Q: The target is a bacterial transcriptional regulator of the HxlR family, and the binder is a 93-residue minibinder.

Target sequence: MYSIDDKDYPCSTSVAMRFIGGKWKAAILIHLRDKKRYSELRKELGNITERTLSLQLKELEADGVVIRTVLTDKPPLRVEYELSKFGQTLIPLLDTISAFGREIAKNSDKVIIVQKECSMLNEQ

Starting design: ESEEAKEAFEKYREFYELLKNSGLSPEKQAEMLMRFYAKQNEFADFVEKVEKKMKGMSPETKARITKKLYLLNIAQVEIAMEILREEAAEANQ

Co-folded model of the target and the binder:
Amino acid sequence: MYSIDDKDYPCSTSVAMRFIGGKWKAAILIHLRDKKRYSELRKELGNITERTLSLQLKELEADGVVIRTVLTDKPPLRVEYELSKFGQTLIPLLDTISAFGREIAKNSDKVIIVQKECSMLNEQ
Amino acid sequence: ESEEAKEAFEKYREFYELLKNSGLSPEKQAEMLMRFYAKQNEFADFVEKVEKKMKGMSPETKARITKKLYLLNIAQVEIAMEILREEAAEANQ
């Protein structure tokens, strides 16, 4: 039994999924291999809504996985997002998960491969 | 260090103070701040496009355009503060 922010988690796997689970967090982290502005990240993720992306980034920042930096060298303000040192340690795991996802796609007729993928990985 | 750049930073400070003193919940304040940053980044993208088109222009022309870009940014922040005042007023009814 683990506890995070007064919520119980039954095992270490559930702890990991608290940080990277769901439809968007893992994808966001992979796209932050290089620091990005909000608009760049949203464009690369495709159909994510502004509200969803903002919420996901807020949670990742609060969990110490993503760093938000406000650049103030000249107007206008520029806000960048990047992986923390801890967030960088997650990339090898996320690459393994992505490889497994590709294997599922090859072997399951439930997964339909469409031409458009994350813009960072493929041309559109 | 232009006067307009200094004014823009003063407007950012005014926005932050208005947000801090808004009476909005911490969650709503964070949402308004994220929205503000998203708009700043959007304007920064526009500025970068203009700066690319300014290549080859005289330093004097570049300075005039840059001053106008600062003034536009100031106006954008003033509008954001008006919207924030309206949202704060509605939330505190």

How does this design sit on the target?

A: Binder helix 2 runs across the site, meeting target R37, Y38, S39 and the strand residues R68, V70 and V79. Helices 1 and 3 join it around the target loop carrying P75, P76 and L77. All structures here are predicted, and the outcomes are computed from them, not measured.

Q: Call the best design so far the parent sequence. What does N41E do to it?

A: Binder N41, on helix 2, touches target R37 and hydrogen-bonds to the V79 backbone. The variant scores far above the start and becomes the parent sequence. The glutamate forms a salt bridge with target R37, hydrogen-bonds to S39 and lies against Y38, R78 and V79. It may fit this spot better than asparagine, but contacts also shift elsewhere, so charge need not be the cause.

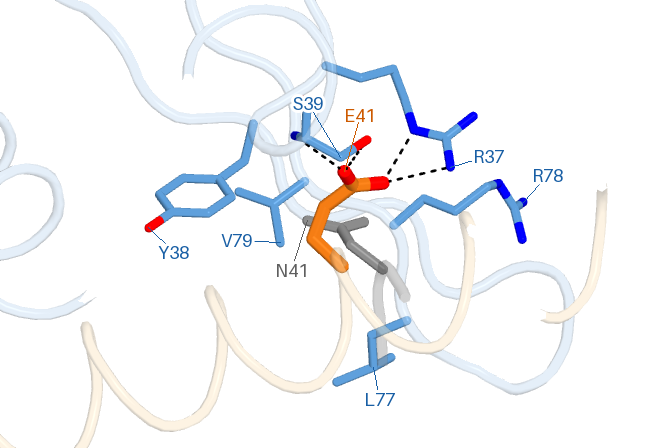
N41E, with the old side chain in gray, the new one in orange, and target residues including R37, S39 and V79 in blue. The close-ups each come from a single predicted structure, whose polar contacts are dashed; the text follows the consensus of the predictions, so the two can differ.

Q: How about E48N?

A: Farther along helix 2, binder E48 makes a salt bridge with target R37. This variant ranks lower, so E48 stays. Asparagine only grazes target R37 and R78, probably lacking the charge and reach to pair with them.

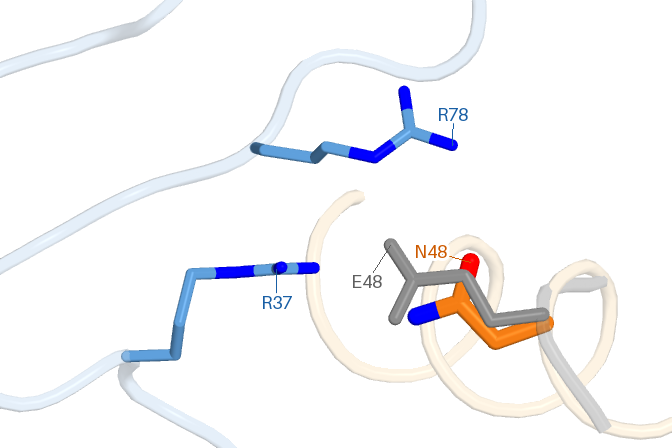
E48N beside target R37 and R78.

Q: And a charge reversal, E27K?

A: Binder E27, early in helix 2, pairs with target K58. The change scores below the parent sequence and is dropped. The new lysine hardly meets target K58, and losing the attraction between opposite charges is the likely cost.

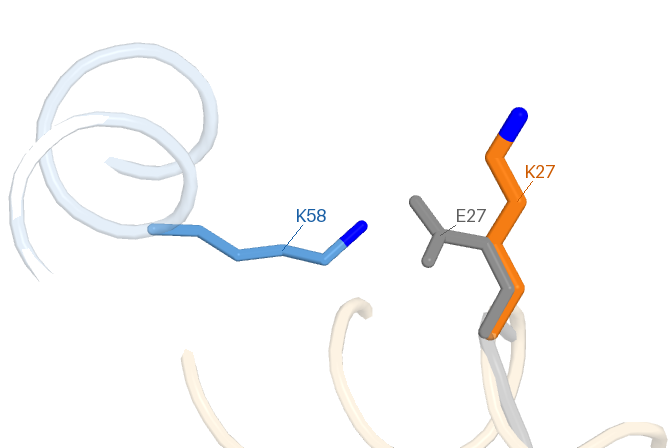
E27K beside target K58.

Q: What happens with E48Y?

A: This again replaces the binder glutamate that bridges to target R37. It ranks lower and is set aside. Tyrosine finds no lasting contact, which, together with the asparagine result, suggests that the negative charge matters here.

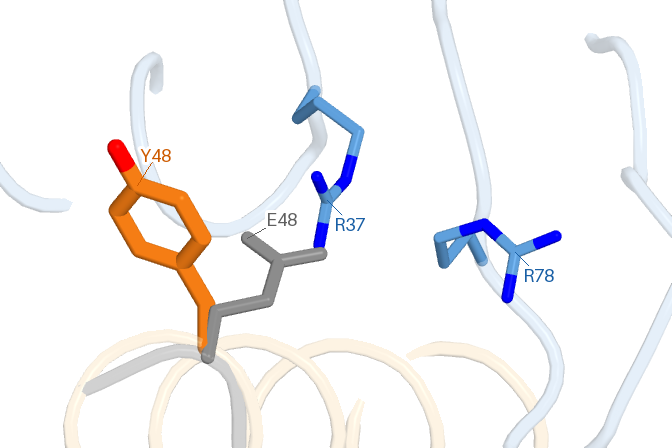
E48Y with target R37 and R78.

Q: What about F9Y?

A: Binder F9, on helix 1, rests against target T72, K74 and P75. The variant ranks about level, and F9 is retained. Tyrosine hydrogen-bonds to the target backbone at T72, D73 and K74. Those bonds may only repay the cost of taking the hydroxyl out of water.

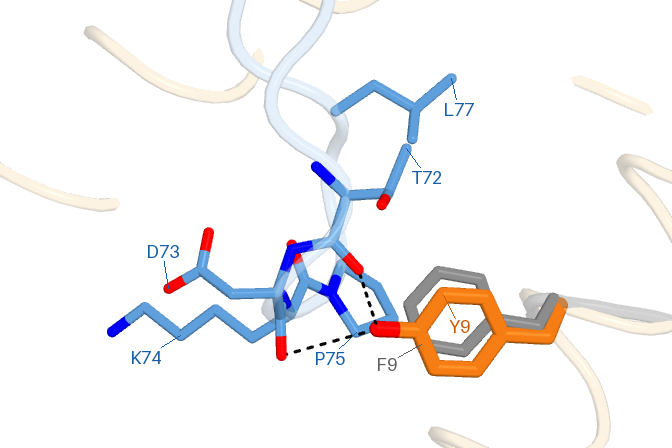
F9Y with target T72, D73, K74, P75 and L77.

Q: How does Y37W fare?

A: Binder Y37, in the middle of helix 2, lies across target R68, V70, L77 and V79. Tryptophan scores far below it and is rejected. The larger ring touches the same residues, but binder A5 and Y12 lose target P75, and binder K39 loses its salt bridge to target E50. Despite new contacts with target L77, the bulk may push the binder out of position.

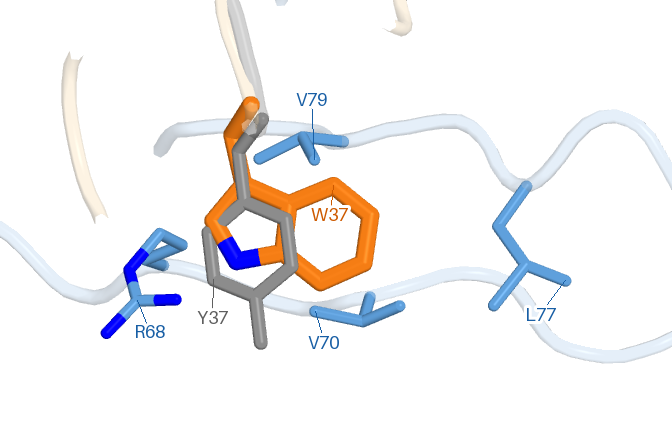
Y37W against target R68, V70, L77 and V79.

Q: What does E42Q do?

A: Binder E42, on helix 2, touches target Y38 and forms a salt bridge with R42. The variant ranks lower, leaving the parent sequence as it is. Glutamine is similar in size but holds neither contact, so charge probably helps anchor this side chain.

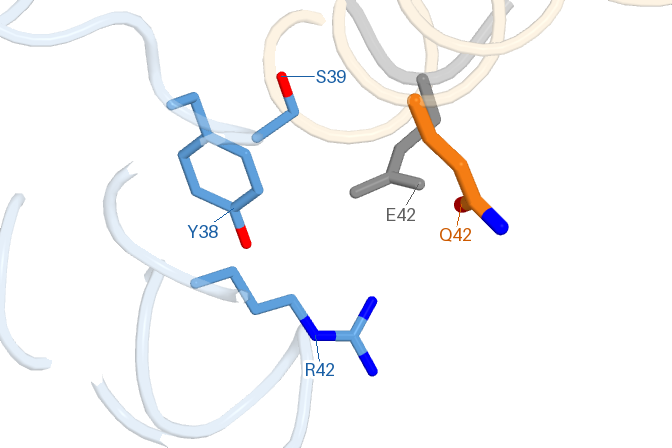
E42Q near target Y38, S39 and R42.

Q: And R35Y?

A: Binder R35, also on helix 2, pairs with target E50 while sitting near the positive R51. The change scores below the parent sequence and is not kept. Tyrosine only brushes target E50, which now lies close to binder E42, another acid. The salt bridge seems to be worth more than relief from the neighboring positive charge.

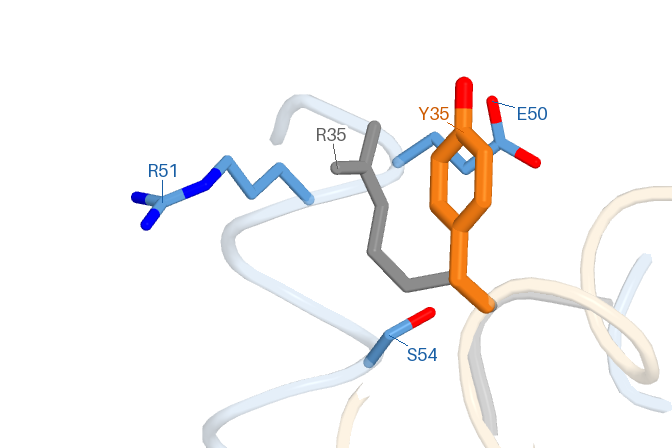
R35Y near target E50, R51 and S54.

Q: What comes of E42D?

A: This shortens the binder glutamate that meets target Y38 and R42. It ranks lower, so E42 remains. Aspartate keeps the salt bridge with target R42 but loses Y38. Taken with glutamine, that suggests the position needs both charge and length.

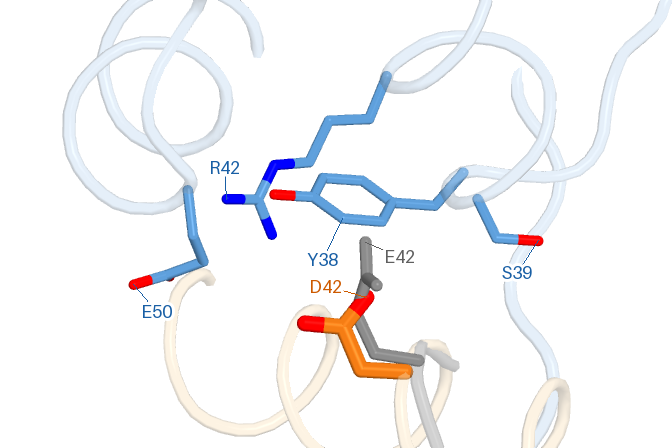
E42D with target Y38, S39, R42 and E50.

Q: How about A38W?

A: Binder A38, on helix 2, sits against target Y38 and E50. The variant scores below the parent sequence and is discarded. Tryptophan additionally reaches target R42 and L53, but binder E31 loses target L55, and binder M34 trades target L57 for S54. The ring may disturb how the helix settles.

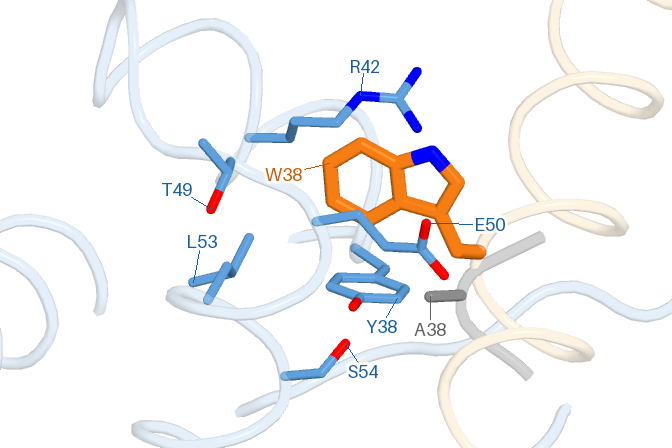
A38W among target residues including Y38, R42, E50 and L53.

Q: What happens with N73R?

A: Binder N73, on helix 3, touches target P76. Arginine ranks far lower, and N73 stays. The prediction gives no reliable placement for the binder, so there are no new contacts to interpret. A long, charged side chain may simply not fit beside the proline loop.

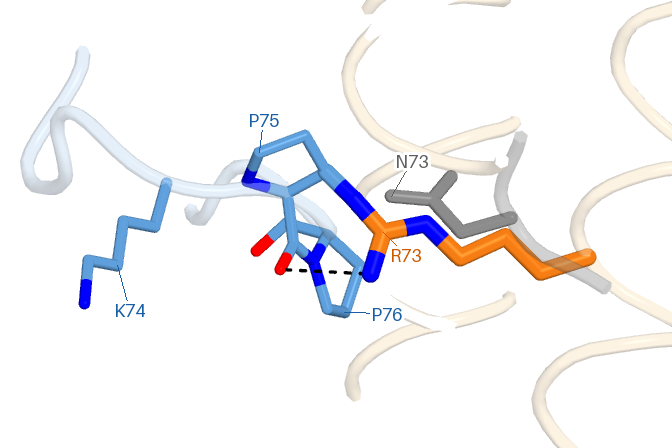
N73R with target K74, P75 and P76.

Q: What about E41A?

A: Binder E41 bridges to target R37, hydrogen-bonds to S39 and touches Y38, R78 and V79. Alanine scores about the same, and the parent sequence keeps glutamate. The alanine still meets target Y38 and V79, with a backbone hydrogen bond to S39, while binder Q40 regains a bond to the target L77 backbone. The salt bridge thus looks dispensable, and the earlier gain may owe more to removing asparagine.

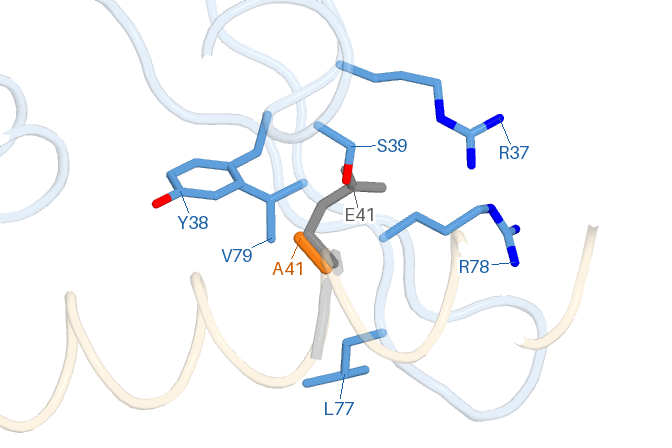
E41A among target residues including R37, Y38, S39 and V79.

Q: And A30S?

A: Binder A30, on helix 2, leans on target K58. The ranking is essentially unchanged, so A30 remains. Serine has only a glancing contact with that lysine, which suggests this contact contributes little.

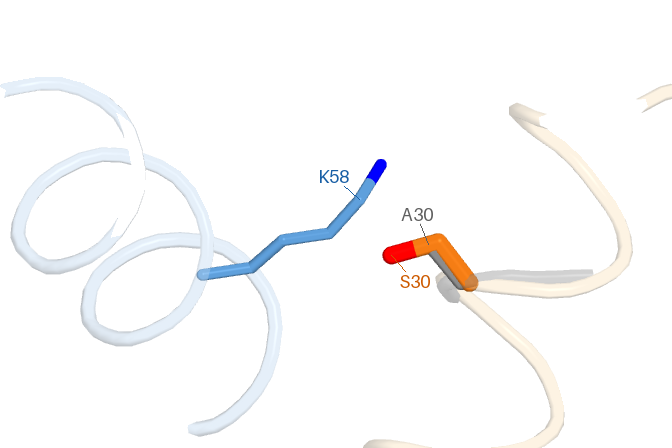
A30S beside target K58.

Q: How does A8V fare?

A: Binder A8, on helix 1, touches target P75. The variant scores above the parent sequence and takes its place. Valine contacts the same proline, and binder Y12 trades its contact with target P75 for a hydrogen bond to the L77 backbone. The larger nonpolar side chain plausibly covers the proline ring better.

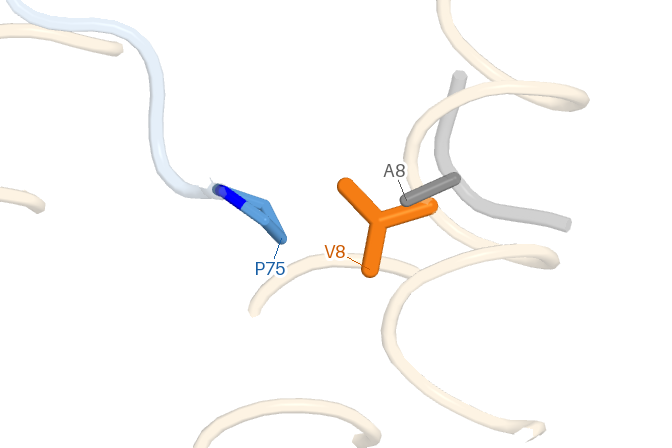
A8V beside target P75.

Q: What does E41L do?

A: In the new parent sequence, binder E41 pairs with target R37, hydrogen-bonds to S39 and the V79 backbone, and touches Y38 and R78. Leucine ranks far lower and is dropped. No dependable bound arrangement emerges to explain why. Since alanine is tolerated, the trouble may be branched, nonpolar bulk among polar groups rather than lost charge.

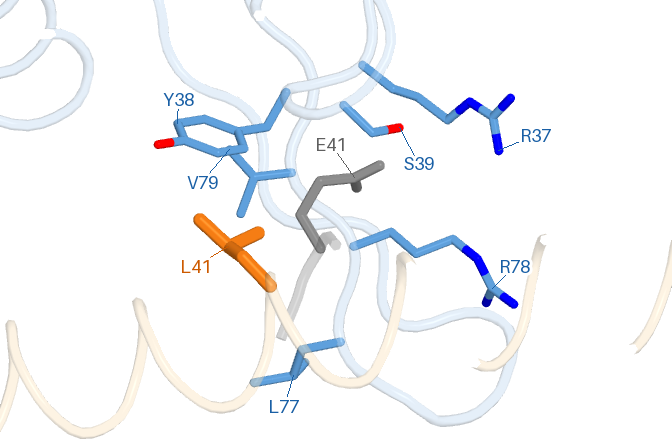
E41L among target residues including R37, S39, R78 and V79.

Q: And L33Q?

A: Binder L33, on helix 2, has no persistent contact with the target. The variant scores on a par with the parent sequence, which keeps leucine. Glutamine does not engage the target either, probably explaining the indifference.

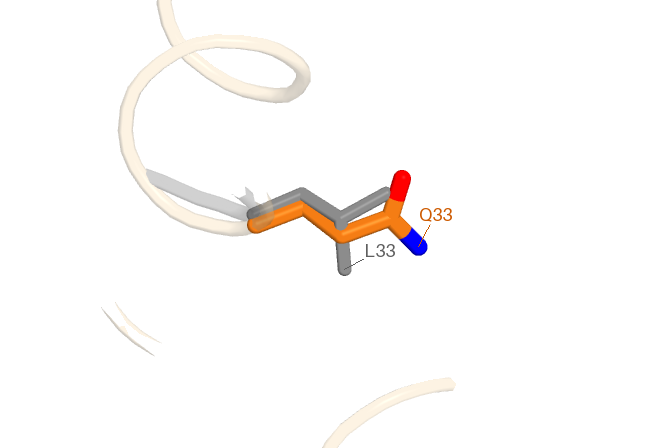
L33Q, with no target residue near enough to be drawn.

Q: Which design ranks highest overall?

A: The one carrying A8V/N41E, which scores far above the start and has a confidently predicted interface.

Final design: ESEEAKEVFEKYREFYELLKNSGLSPEKQAEMLMRFYAKQEEFADFVEKVEKKMKGMSPETKARITKKLYLLNIAQVEIAMEILREEAAEANQ

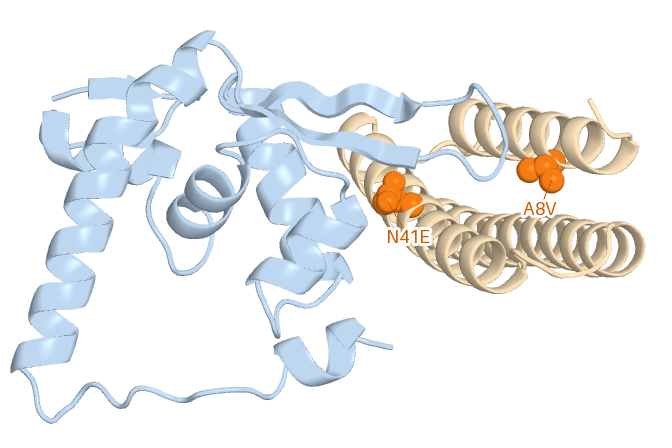
The final complex, with the target in pale blue, the binder in pale orange and the A8V/N41E side chains as orange spheres.

Q: So what does this target want from a binder?

A: The predictions favor a helix whose charges complement the site: binder E27 with target K58, binder R35 with target E50, binder E42 with target R42, and binder E48 with target R37. At binder position 42, glutamate's length appears to count too. In the middle of that helix, they favor tyrosine at 37, a small alanine at 38, and glutamate or alanine at 41.

Around the target's P75 and P76, they favor mostly nonpolar cover, with valine preferred to alanine at binder position 8 and either phenylalanine or tyrosine at 9. Binder F43, V47 and Y70 also line this loop, though no variant tests them.

The changes they disfavor on the binder are breaking the charge pairs above, tryptophan at 37 or 38, asparagine or leucine at 41, and arginine at 73. Fit appears to matter more for predicted binding than simply adding contacts.